# An antibody Fv against a molybdopterin synthase sulfur carrier subunit

A phenylalanine on a target loop, touched by both antibody chains in the starting design, is the landmark of this site. The target is the molybdopterin synthase sulfur carrier subunit from Gammaproteobacteria. All structures and effects described here are computed predictions, untested by experiment.

Target sequence: MAKLLFFGSLPDKLGLGSQDIPLPFTVKDVRGLLEWLRRRGRNWELFLAEDRVQVTVNKHFAELETKVNDEDEIAIISIGLR

Starting design: VH: QVQLQESGPGLVKPSETLSLTCTVSGFSGDPPILHWVRQAPGKGLEWLGVILFPELILYNTPFTSRLTISVDTSKNQFSLKLSSVTAADTAVYYCARMERVSLLHWGQGTLVTVSS VL: EIVLTQSPDFQSVTPKEKVTITCRASQSVGSSLHWYQQKPDQSPKLLIKHATTLHSGIPSRFSGSGSGTDFTLTINSLEAEDAATYYCQQSYYVLGTFGQGTKLEIK

Here is the predicted structure of the unmutated complex.
Amino acid sequence: MAKLLFFGSLPDKLGLGSQDIPLPFTVKDVRGLLEWLRRRGRNWELFLAEDRVQVTVNKHFAELETKVNDEDEIAIISIGLR
Amino acid sequence: QVQLQESGPGLVKPSETLSLTCTVSGFSGDPPILHWVRQAPGKGLEWLGVILFPELILYNTPFTSRLTISVDTSKNQFSLKLSSVTAADTAVYYCARMERVSLLHWGQGTLVTVSS
Amino acid sequence: EIVLTQSPDFQSVTPKEKVTITCRASQSVGSSLHWYQQKPDQSPKLLIKHATTLHSGIPSRFSGSGSGTDFTLTINSLEAEDAATYYCQQSYYVLGTFGQGTKLEIK
Repeated sequence: MAKLLFFGSLPDKLGLGSQDIPLPFTVKDVRGLLEWLRRRGRNWELFLAEDRVQVTVNKHFAELETKVNDEDEIAIISIGLR
Repeated sequence: QVQLQESGPGLVKPSETLSLTCTVSGFSGDPPILHWVRQAPGKGLEWLGVILFPELILYNTPFTSRLTISVDTSKNQFSLKLSSVTAADTAVYYCARMERVSLLHWGQGTLVTVSS
Repeated sequence: EIVLTQSPDFQSVTPKEKVTITCRASQSVGSSLHWYQQKPDQSPKLLIKHATTLHSGIPSRFSGSGSGTDFTLTINSLEAEDAATYYCQQSYYVLGTFGQGTKLEIK
């Protein structure tokens, strides 16, 4: 189970602050994780755009190509860029 | 685009509190992830801390008792306060915005001199 | 805590030579290591991100390599304008650290 943590305005926008969830085999990296999460609904699509979030994986700052696994702690932080 | 500008007093007396602001333009809603870095004259870069979001601020260990970093989103301003300063705190102070994993955008820096 | 140790601290160099600067991390940082150039009285400037990715607008004579604990910045044909101080920085942990710097001067 991966542990997803949502920070900034995301808990209010998404309606949850954390989630333990198995990642699909098709989710291999941060980009794929964000794409998969954006399918959950309108607010997920809007607020998890790649340029609206910063991601850490196990307390490391991540690129979009950073690998993710079911044992990972993944924090997604809303940022106000642009 | 995001632009950064440090500002502060230039001169601070020993034992007083150094206060700096970094004005950041080009963001709305949640603030960007911002780092503070300083450089004593003739020395290397020293990482001071980061704001990941207003409620989570991480400090370099030697500074945890003296350093306060914060953000005021209504003014688009980040603040640094360093208490009980000495001459060793004389440095150029930078704010830098993180772009994904790297510090791409830096302010021009502001020199703070600690002297009586 | 991750310590980044650069080598050398200082090097006097001749134009057109190949220059190699190393950064050793006290524990693995994967590929989350970045290189900055700082000229006198200027802010640091990003050269290479993620160990090997050259930042836009940076001359191709700069390159980076390594992963884990050992990283290298290479200037393949040094130019006079490359006289500067170079820093490595890790973002593997959110508690950031810089190497101590490597100063290059022109002979």

HC and LC mark the binder's heavy and light chains, each numbered sequentially rather than by an antibody scheme. Every variant is made from, and compared with, the incumbent, the best design so far.

## Heavy-chain loops around target Phe61, Ser9 and Phe7

Q: HC Val101, in CDR-H3, rests against target Phe61, Ala62 and Glu63. What does Val101Tyr do?

A: Predicted binding is greatly reduced, and the variant cannot be placed reliably on the target. A phenol ring is probably too bulky for this space.

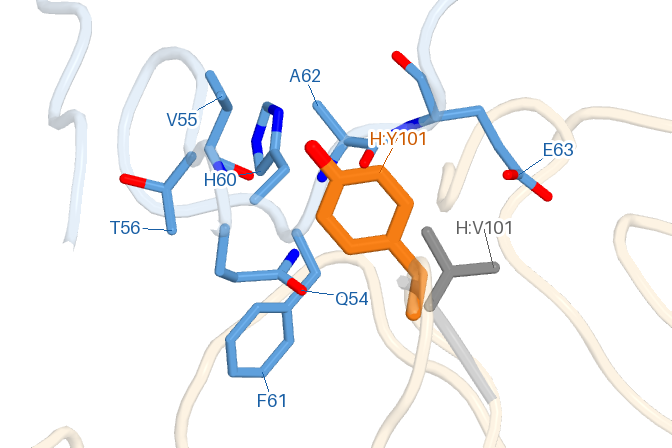
HC Val101Tyr is overlaid on the incumbent's pose, with the old side chain gray, the new one orange and target residues, including Phe61, Ala62 and Glu63, blue. Dashes in these pictures mark polar contacts in a single prediction; the discussion ignores those that don't recur across predictions.

Q: HC Asp30, in CDR-H1, hydrogen-bonds to target Ser9 and Ser78, touches Ile79 and pairs backbones with Gly80. How does Asp30Glu fare?

A: It reduces predicted binding and leaves the pose uncertain. The extra methylene may be hard to accommodate in this particular design, but no contacts are available to confirm that.

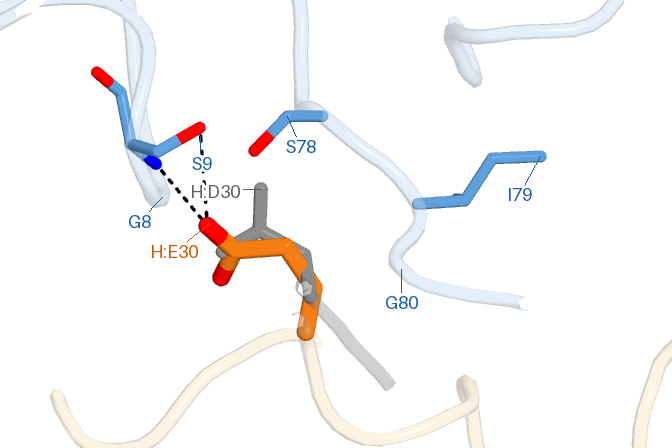
HC Asp30Glu is shown with target Ser9, Ser78 and Gly80.

Q: HC Phe53, in CDR-H2, lies against target Phe7. What follows from Phe53Ala?

A: Predicted binding is greatly improved, and this variant becomes the incumbent. Alanine only grazes the target, but HC Leu52 now reaches target Ile77, while HC Glu55 meets target Phe7 and hydrogen-bonds to the Gly8 backbone. CDR-H3 gives up contact with target Ala62 and Leu64. The large ring may have held its neighbours away from the surface.

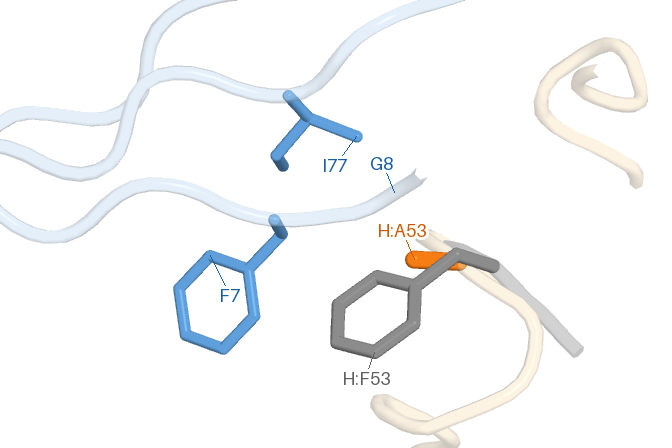
HC Phe53Ala is shown with target Phe7, Gly8 and Ile77.

Q: HC Leu52, next door, touches target Phe61 and Ile77. What is the effect of Leu52Asp?

A: Predicted binding is sharply reduced, with no dependable pose. Burying a carboxylate between hydrophobic side chains would strip away its water without offering a polar partner.

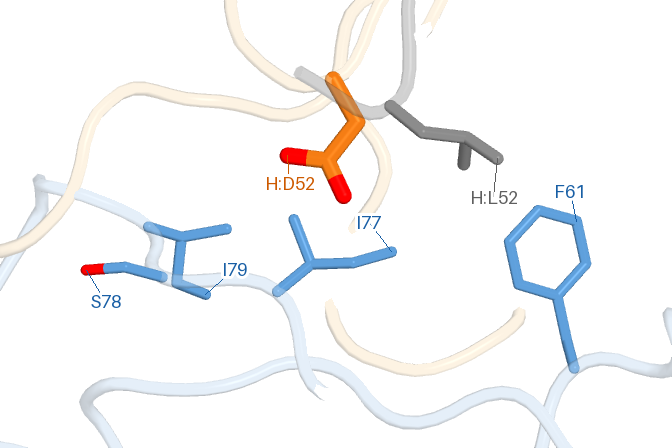
HC Leu52Asp is overlaid on the incumbent's pose near target Phe61 and Ile77.

Q: HC Asp30 keeps its bonds to target Ser9, Ser78 and Gly80. What does Asp30Glu do with HC Ala53 present?

A: Predicted binding is essentially unchanged, so aspartate stays. Glutamate loses the bond to the Ser9 backbone but retains the other contacts. The cost of this mutation appears to depend on the surrounding interface.

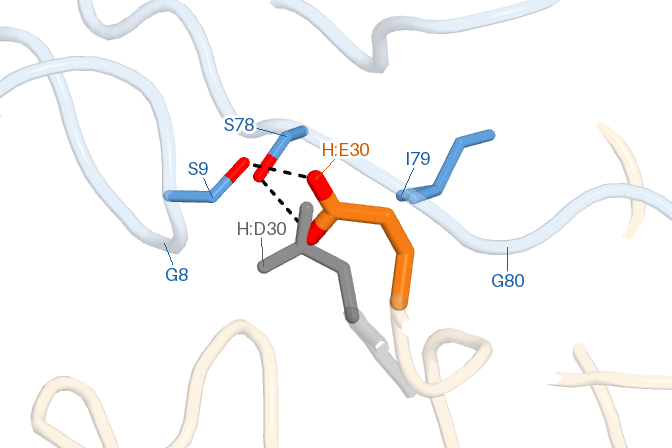
HC Asp30Glu appears beside target Ser9, Ser78 and Ile79.

## The target's C-terminal tail and the Phe61 region

Q: HC Pro31, in CDR-H1, brushes target Ser78 through Gly80. HC Arg100, in CDR-H3, hydrogen-bonds to target Gln54 and the backbones of Glu50 and Val53, and touches Glu63. How do Pro31Ile and Arg100Asp fare together?

A: The pair greatly reduces predicted binding. HC Ile31 remains marginal, HC Asp100 has no lasting contact, and HC Val101 loses target Glu63. Placing a negative charge near two target glutamates is a plausible cause, although this variant cannot separate the mutations.

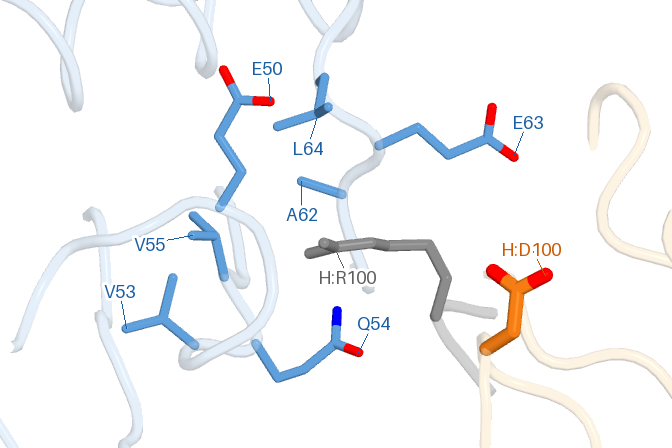
HC Arg100Asp is shown with target Glu50, Val53, Gln54 and Glu63.

Q: HC Gly26, in CDR-H1, has no persistent target contact in the incumbent. What happens with Gly26Ile?

A: Predicted binding is about the same, and glycine is retained. Isoleucine merely skims target Leu81, probably burying too little surface to matter.

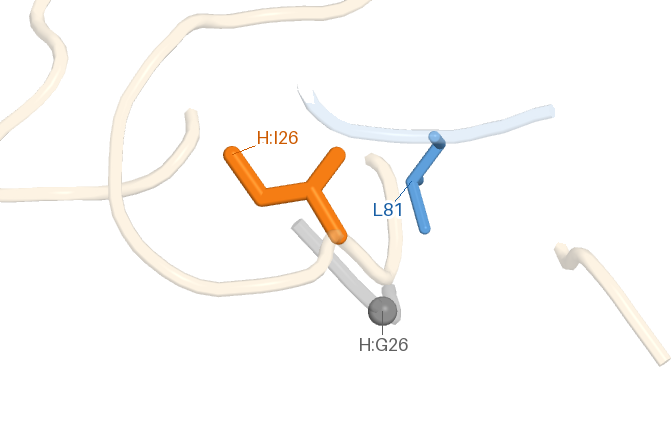
HC Gly26Ile appears beside target Leu81.

Q: HC Phe27, in CDR-H1, lightly touches target Leu81, while LC Tyr93, in CDR-L3, lies against target Lys59 and His60. What comes of combining HC Phe27Tyr and LC Tyr93Ser?

A: Predicted binding is improved, and both mutations enter the incumbent. HC Tyr27 settles against target Gly80, whereas LC Ser93 makes only glancing contact with Lys59 through Phe61. A smaller residue may let CDR-L3 sit more comfortably, but neither mutation is tested alone here.

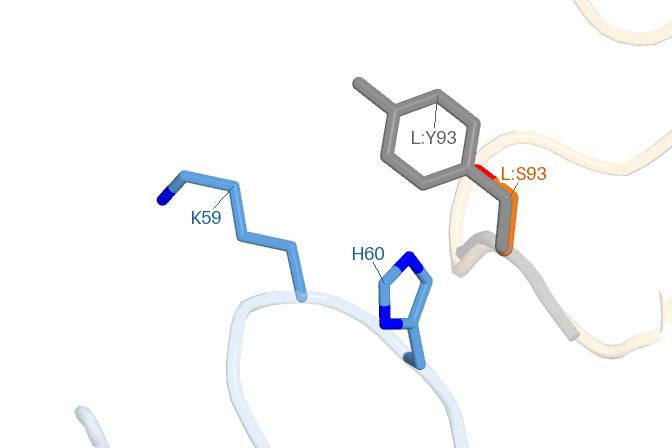
LC Tyr93Ser is shown with target Lys59 and His60.

Q: HC Val101 now rests only against target Glu63. What does Val101Leu do?

A: It improves predicted binding and is carried forward. Leucine reaches target Phe61 as well as Glu63. Meanwhile HC Arg100 loses its bonds to target Glu50 and Val53, and LC His50 its bond to Glu63. Covering the aromatic ring with a moderately longer side chain seems to outweigh those losses.

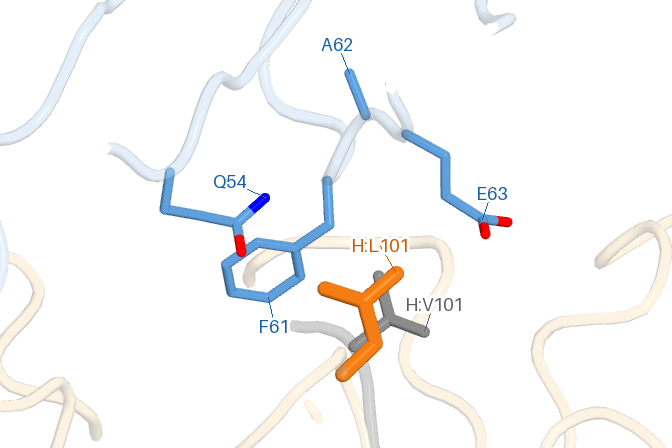
HC Val101Leu is shown with target Phe61, Ala62 and Glu63.

## The edges of the interface

Q: HC Tyr27 now only grazes target Gly80 and Leu81. HC Glu55, in CDR-H2, touches target Phe7 and bonds to the Gly8 backbone. How does Tyr27Phe with Glu55Asp compare?

A: Predicted binding is effectively unchanged, and the incumbent stands. HC Asp55 keeps both interactions, and HC Phe27 leans on target Leu81. Unless the two effects cancel, neither the tyrosine hydroxyl nor the length of the acid matters much.

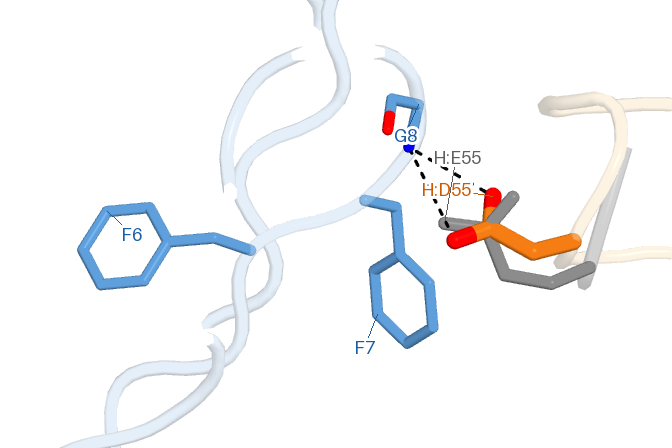
HC Glu55Asp appears with target Phe6, Phe7 and Gly8.

Q: LC Ser93 sits at the fringe of target Lys59, His60 and Phe61. What results from Ser93Asp?

A: There is no appreciable change in predicted binding, so serine remains. Aspartate is just as peripheral and forms no salt bridge with target Lys59. Nearby opposite charges do not necessarily pair.

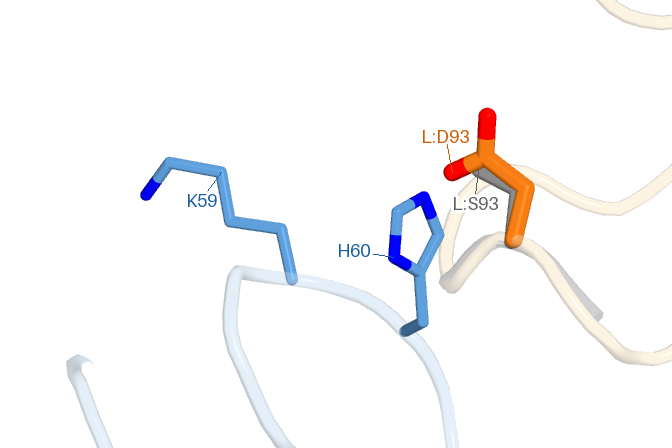
LC Ser93Asp is shown with target Lys59 and His60.

Q: HC Pro31 still skims target Ser78 through Gly80. What does Pro31Ile do alone?

A: It leaves predicted binding about the same and is not kept. HC Ile31, which has the amide hydrogen that proline lacks, gains a backbone bond to target Gly80, while HC Ser28 loses one to Leu81, perhaps an even trade. This points to HC Arg100Asp as the likelier cause of the earlier loss, though the incumbent has since changed.

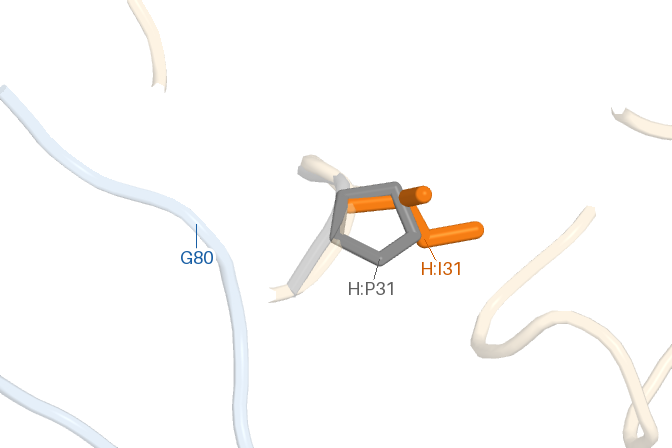
HC Pro31Ile appears beside target Gly80.

## The target's Phe7 and Ile77 patch and its polar neighbours

Q: HC Leu56, in CDR-H2, covers target Phe7 and Ile77. How does Leu56Ile fare?

A: Predicted binding is reduced. Isoleucine touches the same residues, while LC Val94 loses target Thr56 and HC Asp30 gains target Gly8. Branching nearer the backbone may shift the fit, but the contacts offer no clear explanation.

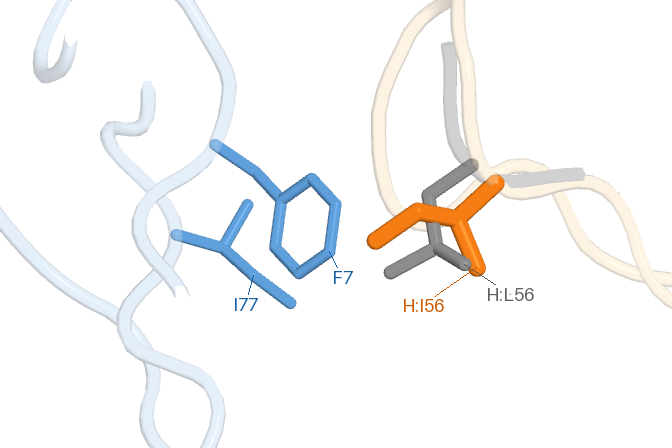
HC Leu56Ile is shown with target Phe7 and Ile77.

Q: HC Ala53 lightly contacts target Phe7, Gly8 and Ile77, and HC Leu101 meets target Phe61 and Glu63. What do Ala53Thr and Leu101Ile do together?

A: Predicted binding is greatly reduced. HC Thr53 presses on target Phe7 and Ile77, but HC Leu52 loses Ile77 and HC Glu55 loses Phe7 and Gly8. HC Ile101 no longer reaches target Phe61, although HC Arg100 regains its bonds to Glu50 and Val53. Each mutation seems to undo an earlier gain, and their shares cannot be separated.

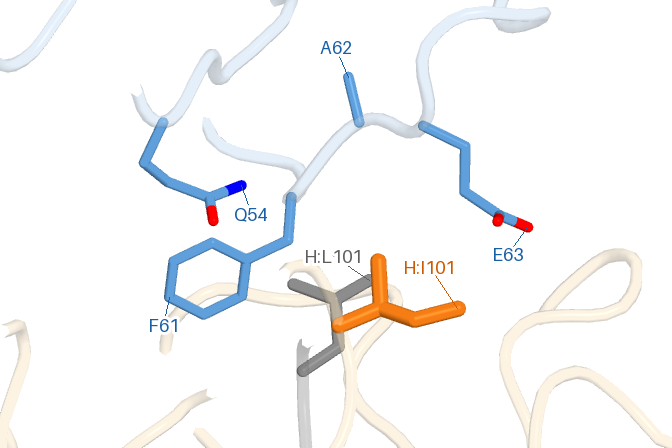
HC Leu101Ile appears with target Phe61, Ala62 and Glu63.

Q: HC Asp30 bonds to target Ser9, Ser78 and Gly80, and HC Glu99, in CDR-H3, forms a salt bridge with target Arg82. What follows from Asp30Ser with Glu99Leu?

A: Together they reduce predicted binding. HC Ser30 keeps most contacts but loses the bond to the target Ser9 backbone, and HC Leu99 loses hold of the target. Since HC Glu30 once gave up that same bond at no evident cost, the missing salt bridge is the likelier cause, though it is not isolated.

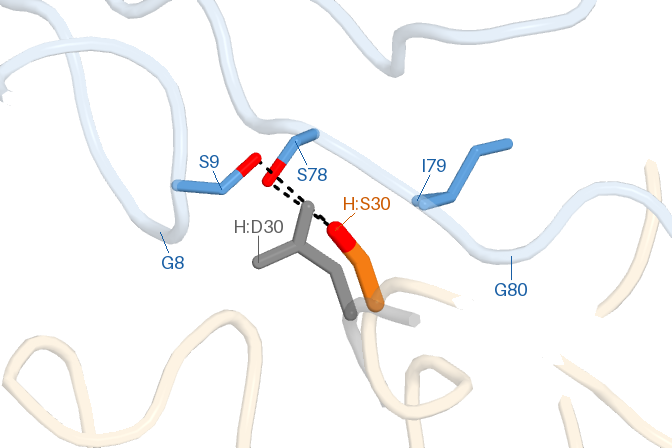
HC Asp30Ser is shown with target Ser9, Ser78 and Gly80.

## The whole interface

The best design carries HC Phe27Tyr, Phe53Ala and Val101Leu with LC Tyr93Ser. Its predicted binding is greatly improved over the start, and its interface is modelled with confidence.

Final design: VH: QVQLQESGPGLVKPSETLSLTCTVSGYSGDPPILHWVRQAPGKGLEWLGVILAPELILYNTPFTSRLTISVDTSKNQFSLKLSSVTAADTAVYYCARMERLSLLHWGQGTLVTVSS VL: EIVLTQSPDFQSVTPKEKVTITCRASQSVGSSLHWYQQKPDQSPKLLIKHATTLHSGIPSRFSGSGSGTDFTLTINSLEAEDAATYYCQQSYSVLGTFGQGTKLEIK

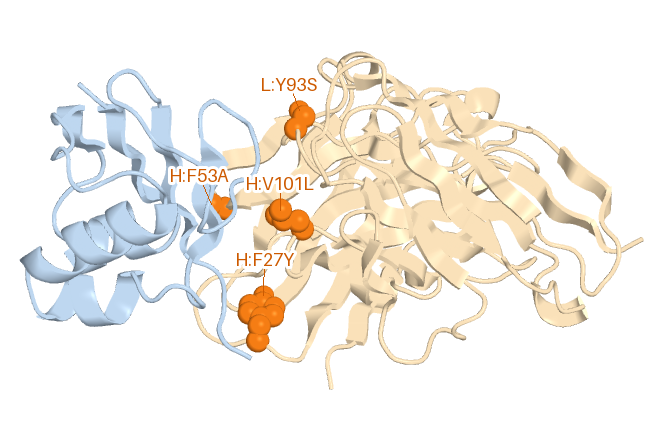
The final complex shows the target in pale blue and the binder in pale orange, with side chains that differ from the start as orange spheres.

The predictions favor hydrophobic cover for target Phe61, supplied by HC Leu52, Met98 and Leu101 and LC Val94. At target Phe7 and Ile77 they favor HC Leu56, with a small HC Ala53 that appears to let its neighbours approach. The favored polar contacts come from HC Asp30 at target Ser9 and Ser78, either acid at HC position 55 for the Gly8 backbone, and probably HC Glu99 opposite Arg82. HC positions 26, 27 and 31 appear more tolerant, and LC position 93 accepts serine or aspartate.

In the heavy chain, the predictions argue against aromatic bulk at 53 or 101, aspartate at 52 and isoleucine at 56. Less certainly, because they come in paired mutations, aspartate at 100, threonine at 53 and isoleucine at 101 are also best avoided.